A phenylalanine set among aspartates marks the binding site on this target, a Knr4/Smi1-like domain-containing protein from Pseudomonadota. The binder is a 75-residue minibinder. All structures and binding changes here are computed from modelled interfaces, not measured.

Target sequence: MKNSISDLINKNILDGSEVVISGEVNKEFVKKAESMLGVSFPPSYSSFIEKFGSIEIDNRSFAGLFENEVGQDGDVVSFTLFQREDVGLPNKYIALDFQDGDYLLCIDTSIVNNENEYPVVLVNPDSLESHKVNDSFYDYITEYLDA

Starting binder: MRYEIAIDDYSNERGDVIRIRIYRYRRGDETKVLLAAQQHRLTIEVLERLRARARELGADPEVEAEIEAALARLR

In silico complex, binder last:
């Protein structure tokens, strides 16, 4: 059994990280978010949203949903749509974070990996070139939390 | 219900960036809930949207002053 994201979050809290969570979200709102973005969310990301909503760890965030609403300022739908308009981000991406103002951390829904997961990529907001950093959202967030 | 908007803006070799975090505090004010954590290119459009959001949420006057100062630097 893989370590749960919850276990790794608790480890980070015990290690002194500041963690702020939005809270659980019903799966019907995840489906609404998928519909609004025109993409399917991978299982690891859907489960993350259902359990935590969205999360900030120290100065790093992973966009999601909050308060069983979709399209609210700051959620993954609003953030992704903003990036589509602002930098011309292709519709295949789910935008999770704008890492230190350098690269957009995204899930690339145009490429399906094992277990119906999509790779996580960094997208240059100027060139729109991308490179893969993990095979799935689960791999990315657990490696981040375990670092 | 109380809201906090935290803003960090800075310049680096890659350009100007603004980091925005929005929290809601429950009654009793010890526990906060994340409502937004995002970064954007620092532009007048982003600052104007943030100002409107700050007014809607009733953010502290210091937040509006910070936004207005940033707007003044870009004009």
């Amino acid at each position: 059994m893989k370590n749960s994201i919850s276990d790794l979050i608790n480890k980070n809290i015990l290690d002194g990280s500041e963690v702020v969570i939005s809270g659980e979200v019903n799966k019907e709102f995840v489906k609404k978010a998928e519909s609004m973005l025109g993409v399917s969310f991978p299982p690891s990301y859907s489960s993350f949203i259902e359990k935590f909503g969205s999360i900030e760890i120290d100065n790093r965030s992973f966009a999601g949903l909050f308060e069983n609403e979709v399209g609210q300022d700051g959620d993954v739908v609003s953030f992704t749509l903003f990036q589509r308009e602002d930098v011309g981000l292709p519709n295949k991406y789910i935008a999770l974070d704008f890492q230190d103002g350098d690269y957009l951390l995204c899930i690339d829904t145009s490429i399906v990996n094992n277990e119906n997961e999509y790779p996580v990529v960094l997208v240059n907001p100027d060139s729109l070139e991308s490179h893969k950093v993990n095979d799935s959202f689960y791999d990315y967030i657990t490696e981040y939390l375990d670092a | 219900m109380r809201y906090e908007i935290a803003i960090d803006d800075y310049s680096n070799e890659r350009g100007d960036v603004i980091r925005i975090r929005i929290y809601r505090y429950r009654r009793g004010d010890e526990t906060k809930v994340l409502l937004a954590a995002q970064q954007h290119r620092l532009t007048i459009e982003v600052l104007e949207r943030l100002r409107a959001r700050a007014r809607e949420l009733g953010a502290d006057p210091e937040v509006e002053a910070e936004i207005e100062a940033a707007l003044a630097r870009l004009r």

Each mutant is made from, and compared with, the baseline, meaning the best design so far. Mutations are always in the binder, and the residues they touch are the target's.

On the binder's strands, Arg19 hydrogen-bonds to the backbone of target Asn59, and Leu34 lies against target Val20, Ile21, Ile55 and Glu56. On its helix, Arg49 touches target Phe82. Is R19M+L34F+R49E worth making?

Result: Probably not; binding is predicted to fall sharply. No reliable pose emerges, so the cause is uncertain. Phenylalanine may be too bulky where leucine fits, and methionine lacks arginine's hydrogen-bonding group.

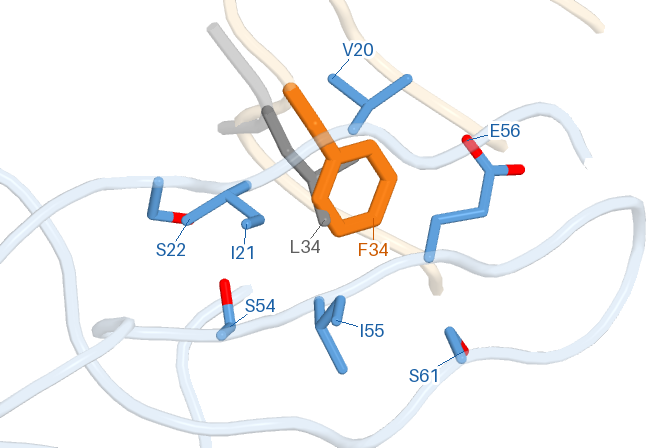
L34F overlaid on the baseline pose near target Val20, Ile21 and Ile55, with the old side chain gray, the new one orange and target residues blue. In every panel, a dashed line is a polar contact in that particular model; the text counts only contacts that most of the models share.

Binder Arg19 contacts target Asn59, Leu35 rests on target Phe66, and binder Ile22 has no steady partner. If the baseline acquires R19S+I22H+L35K, which way does binding move?

Result: Far downward, most likely, and the model cannot place the binder. Putting a charge against the target's Phe66 ring is one plausible cost.

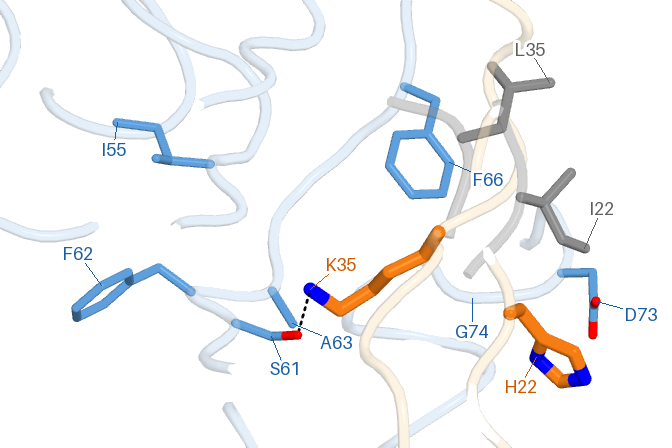
L35K and I22H, with target Phe66, Ala63 and Asp73.

Binder Arg14 and Arg41 form salt bridges with target Asp102 and Asp126, respectively. Arg41 also touches target Phe98, and Arg49 target Phe82. How does R14S+R41V+R49Y affect recognition?

Result: Predicted recognition suffers badly, with no dependable complex to inspect. Removing two positive charges from beside an acidic patch is a reasonable suspect.

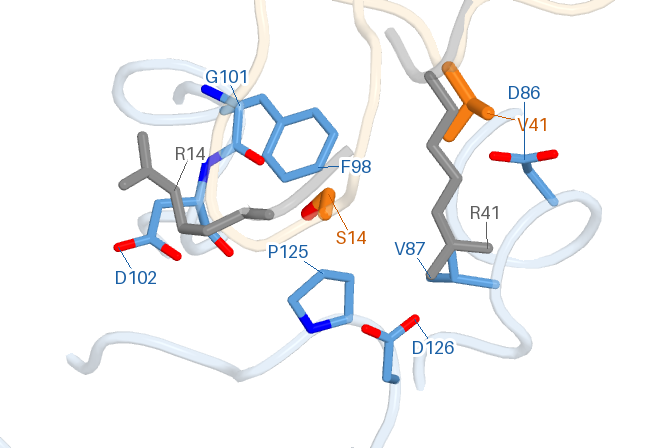
R14S and R41V overlaid on the baseline pose, with target Phe98, Asp102 and Asp126.

Binder Arg21 lies against target Glu56, while Arg41 meets target Phe98 and Asp126. Would R21K+R41M pay off?

Result: Probably not; weaker binding is expected. Lys21 adds a salt bridge to target Glu56 and hydrogen bonds to Asp58 and Asn59. Met41 touches target Phe98 and Gly101 but cannot pair with Asp126, and binder Arg14 loses its bridge to Asp102. These losses may outweigh the gains.

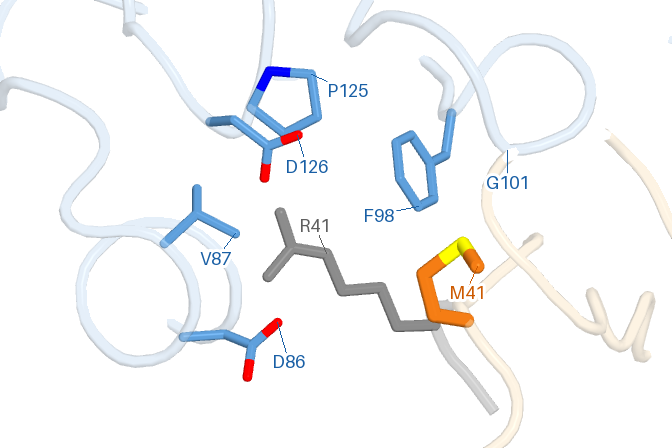
R41M, with target Phe98, Gly101 and Asp126.

Binder Arg24 pairs with target Glu67, and Leu35 sits on the neighbouring Phe66. Where would R24Y+L35F take binding?

Result: Steeply down, by prediction, and the pose becomes uncertain. Tyrosine gives up the charge pair, and a ring at 35 may crowd its partner.

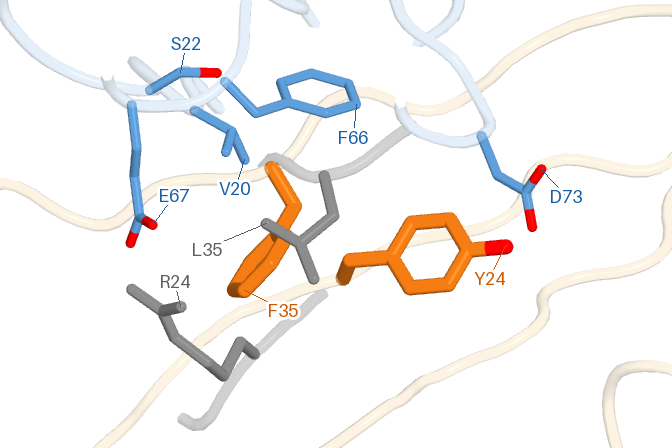
L35F and R24Y, with target Phe66 and Glu67.

Binder Leu34 nestles against target Val20, Ile21 and Ile55, and Arg41 reaches target Phe98 and Asp126. What does L34M+R41K do to recognition?

Result: Modelled recognition suffers greatly, leaving no trustworthy pose. Both mutations keep the general chemistry, so leucine's branched shape or arginine's broad charged tip may matter.

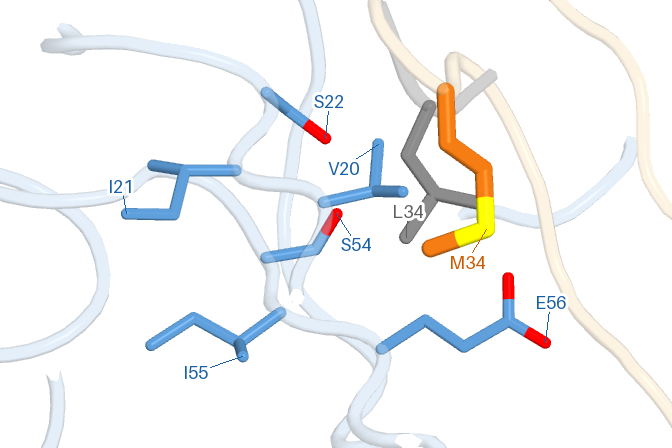
L34M, with target Val20, Ile21 and Ile55.

Binder Ile22 makes no lasting target contact, and Ala36 only grazes target Asp73 and Gly74. Is I22M+A36M worth a try?

Result: Probably, yes. A gain in binding is predicted, and this mutant becomes the baseline. Met36 settles against target Asp73 and Gly74, while Met22 still has no partner. Binder Gln38 gains a hydrogen bond to the Gly74 backbone, and Arg14 one to target Tyr103. The longer side chain at 36 plausibly fills empty space, though it is not tested alone.

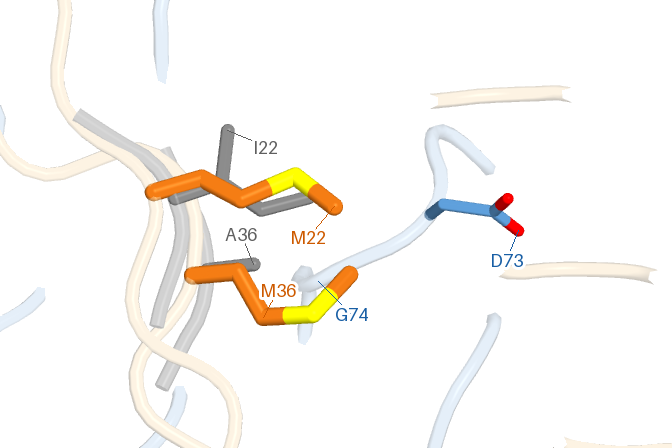
A36M and I22M, with target Asp73 and Gly74.

Binder Lys32 pairs with target Glu18 and touches Val20; in this baseline, Gln39 leans on target Asp100. Suppose K32R+Q39N is added: which way does binding go?

Result: Upward, most likely, and both mutations are carried forward. Arg32 keeps the Val20 contact without the salt bridge. Asn39 touches target Phe98 and Asp100 and hydrogen-bonds to the Phe98 backbone, so the shorter amide may fit better. Elsewhere, binder Arg19 takes over a bridge to target Glu56 from Arg21, and Arg14 trades target Tyr103 for Asn124.

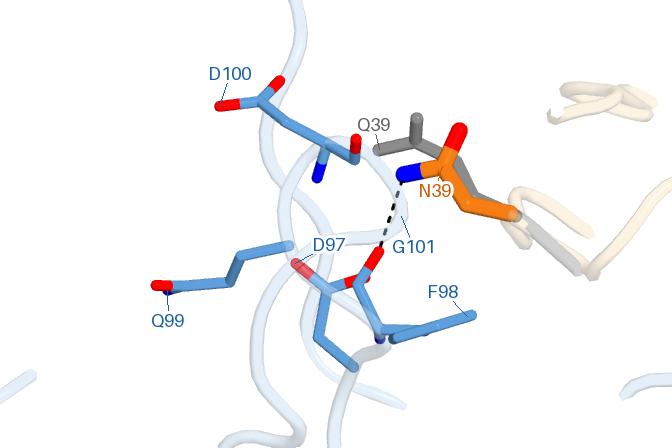
Q39N, with target Phe98, Gln99 and Asp100.

Binder Val17 touches target Gly101. Ala37 meets target Glu56 and bonds through its backbone to Ser61, while Gln38 contacts target Gly74 and Phe79. How does recognition respond to V17I+A37V+Q38Y?

Result: It is predicted to suffer heavily, and no convincing pose is found. All three side chains grow, which suggests crowding.

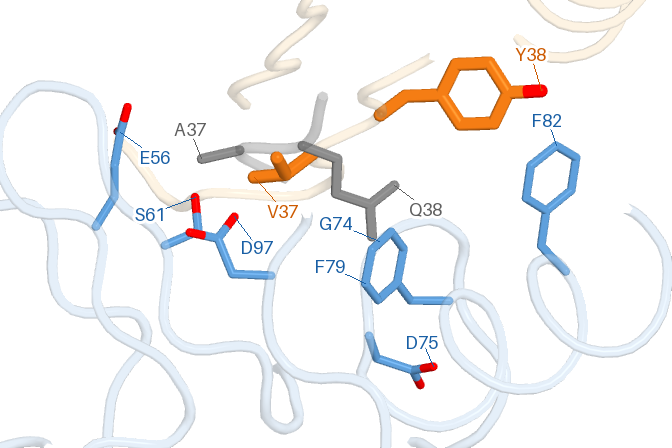
Q38Y and A37V, with target Glu56, Ser61, Gly74 and Phe79.

Binder Leu35 covers target Phe66, and Arg41 lies on target Phe98. Is there a case for L35S+R41I?

Result: Probably not; a large loss of binding is predicted, with the binder's placement unresolved. Serine offers little nonpolar surface to an aromatic ring, and isoleucine lacks arginine's reach and charge.

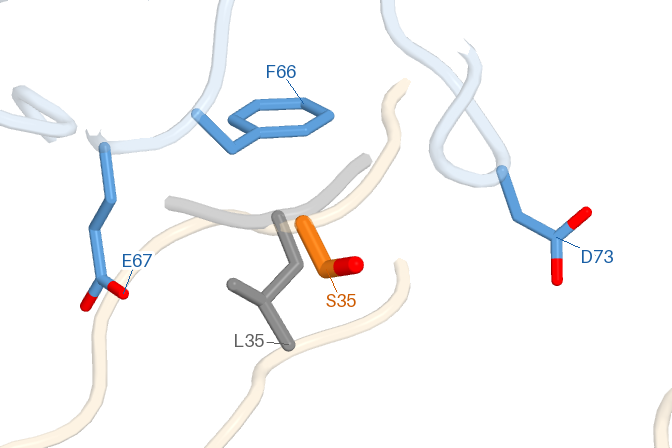
L35S, with target Phe66, Glu67 and Asp73.

Binder Arg14 now bridges target Asp102 and Asp126, hydrogen-bonds to Asn124 and touches Pro125. Val33 rests on target Ser22, and Gln38 on Gly74 and Phe79. Which direction does binding take with R14K+V33I+Q38I?

Result: Far downward, the model suggests. Lys14 merely touches target Asp102. Ile33 keeps Ser22, while Ile38 touches Gly74 but loses the hydrogen bond and Phe79. Lysine's single amino group probably cannot serve several partners as arginine's guanidinium does.

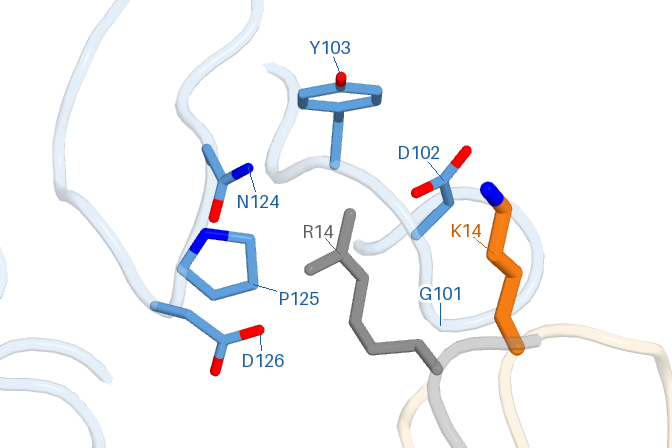
R14K, with target Asp102, Asn124, Pro125 and Asp126.

Binder Arg14 holds that same network, while Glu45 only brushes target Phe82. What is the effect of R14K+E45A on recognition?

Result: Predicted recognition drops greatly. Lys14 hardly reaches target Asp102, and Ala45 has no steady contact. With so little contact to lose at 45, the arginine is the likelier explanation.

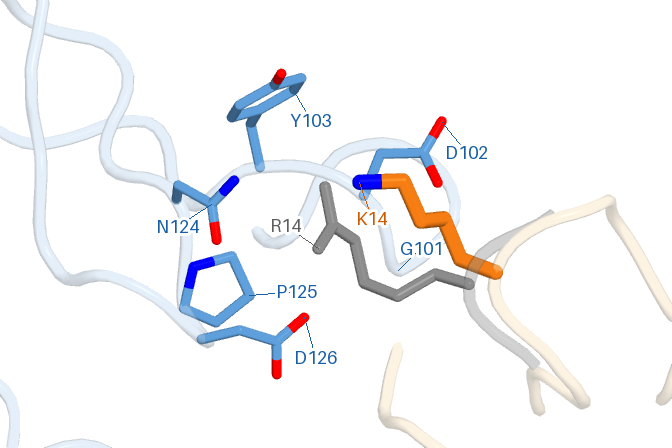
R14K, with target Asp102, Tyr103, Asn124 and Asp126.

Binder Arg21 now just skims target Glu56, and Met36 lies over target Asp73 and Gly74. Is R21K+M36Q worthwhile?

Result: Probably not; binding is predicted to fall. Lys21 forms a salt bridge with Glu56, and Gln36 hydrogen-bonds to Asp73 while still touching Gly74. The contacts do not readily explain the loss, though burying polar groups does cost them their water.

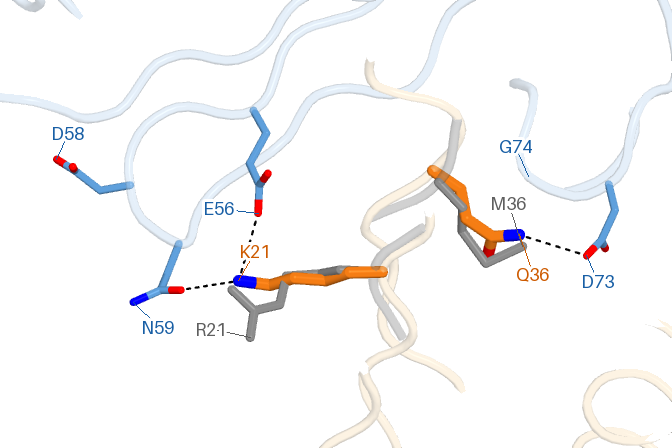
M36Q and R21K, with target Glu56, Asp73 and Gly74.

Binder Gln38 and Asn39 hydrogen-bond to the target backbone at Gly74 and Phe98, respectively. If the baseline takes on Q38I+N39S, where does binding head?

Result: Sharply downward, most likely, without a credible pose. Isoleucine's side chain cannot hydrogen-bond, and serine's may be too short.

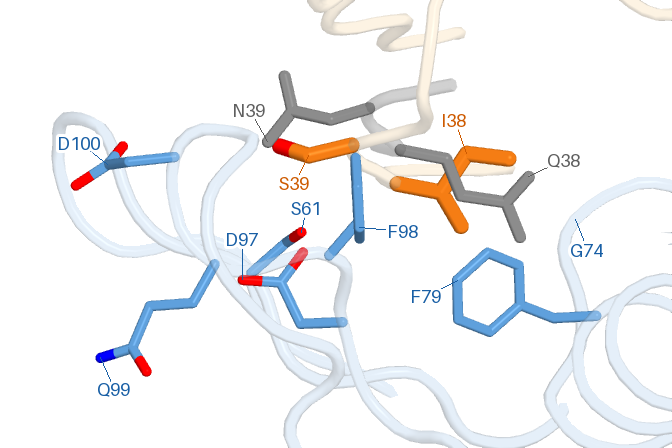
N39S and Q38I, with target Gly74, Phe79 and Phe98.

Binder Arg19 pairs with target Glu56, and Val33 touches target Ser22. How is recognition changed by R19K+V33I?

Result: It suffers in the prediction. Lys19 bonds to the backbone of target Asn59, leaving Glu56 to binder Arg21, and Ile33 stays on Ser22. The contacts are mostly reshuffled and offer no clear reason.

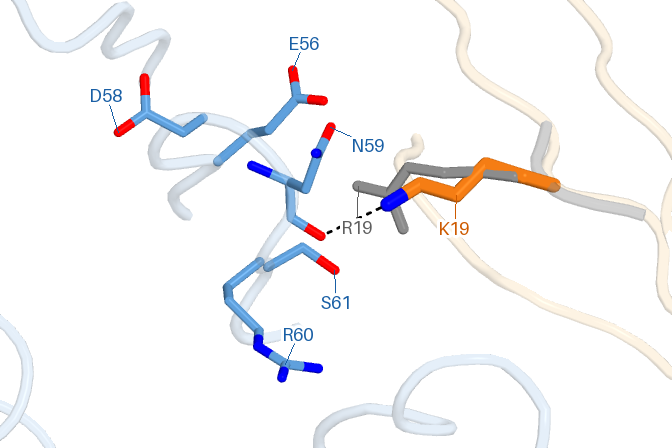
R19K, with target Glu56, Asp58 and Asn59.

Binder Asn39 contacts target Phe98 and Asp100, Arg41 also touches Phe98, and Arg49 lies on target Phe82. Would N39M+R41M+R49L be worth making?

Result: Probably not; much weaker binding is expected, and the pose is undetermined. Nonpolar side chains might seem suited to phenylalanines, but these remove an amide and two positive charges facing an acidic surface.

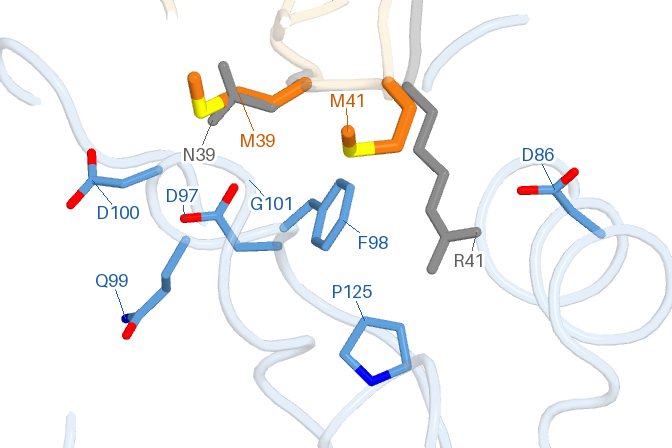
N39M and R41M, with target Phe98, Asp100 and Gly101.

Binder Arg19 and Ala37 both meet target Glu56, and Leu35 meets target Phe66. Which way would R19Y+L35D+A37I push binding?

Result: A long way down, by prediction, with no settled complex. A lost salt bridge, an acid against an aromatic ring and added bulk at 37 could each contribute.

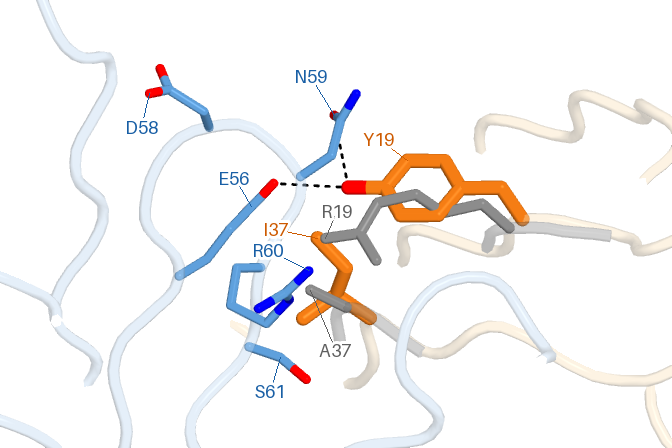
R19Y and A37I, with target Glu56, Asn59 and Ser61.

Binder Arg27 sits in a loop with no steady target contact. Gln38 meets target Gly74 and Phe79, and His40 touches target Phe79 and Phe82. What does R27D+Q38H+H40Y mean for recognition?

Result: Predicted recognition improves, and this mutant becomes the baseline. His38 keeps the Gly74 backbone bond and packs against both Gly74 and Phe79. Tyr40 lies on both phenylalanines, and Asp27 has no partner. Binder Val46 gains contact with target Phe82, while Met36 loses Asp73. Rings at 38 and 40 may suit this aromatic patch, but the three mutations cannot be separated.

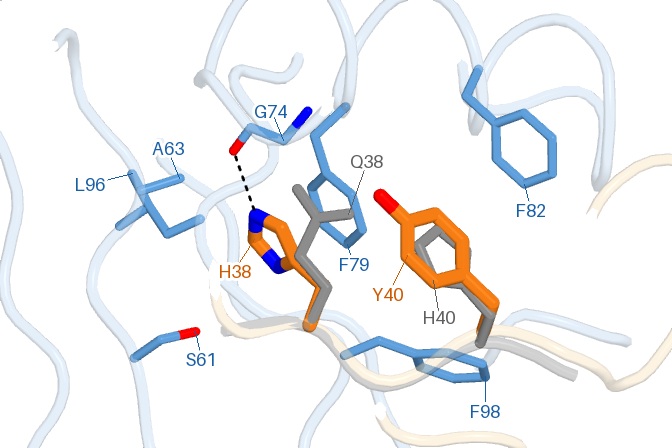
Q38H and H40Y, with target Gly74, Phe79 and Phe82.

That mutant is the best design overall. It carries I22M+R27D+K32R+A36M+Q38H+Q39N+H40Y, has a confidently modelled interface, and is predicted to bind far better than the start.

Final binder: MRYEIAIDDYSNERGDVIRIRMYRYRDGDETRVLLMAHNYRLTIEVLERLRARARELGADPEVEAEIEAALARLR

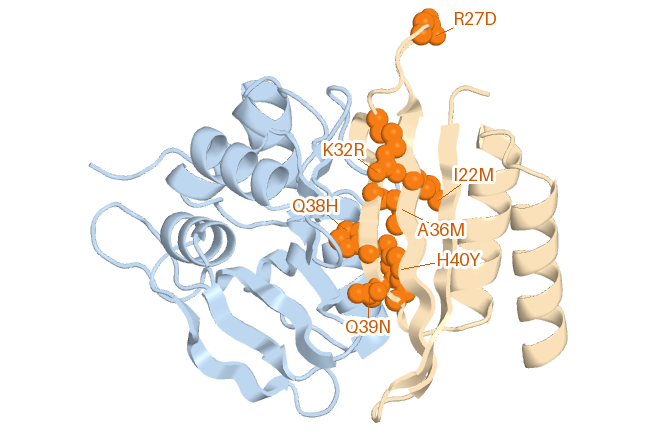
The final complex, with the target pale blue, the binder pale orange and side chains that differ from the start as orange spheres.

For this target, the predictions favor a binder strand that lies along the site and hydrogen-bonds to its backbone. On that strand, they favor leucine at 34 against target Val20, Ile21 and Ile55, leucine at 35 on Phe66, methionine at 36 over Gly74, and a small residue at 37. Next come histidine at 38 and asparagine at 39, bonding to the target backbone at Gly74 and Phe98, and tyrosine at 40 against Phe79 and Phe82.

Around the strand, they favor arginines facing the target's acids. The evidence is strongest for binder position 14, which engages Asp102, Asn124 and Asp126, with support for 19 at Glu56, 24 at Glu67 and 41 at Asp126. They disfavor swapping these arginines out, even for lysine, as well as replacing either leucine, enlarging 37, or putting isoleucine at 38. Because every mutant combines mutations, these single-position preferences remain inferences.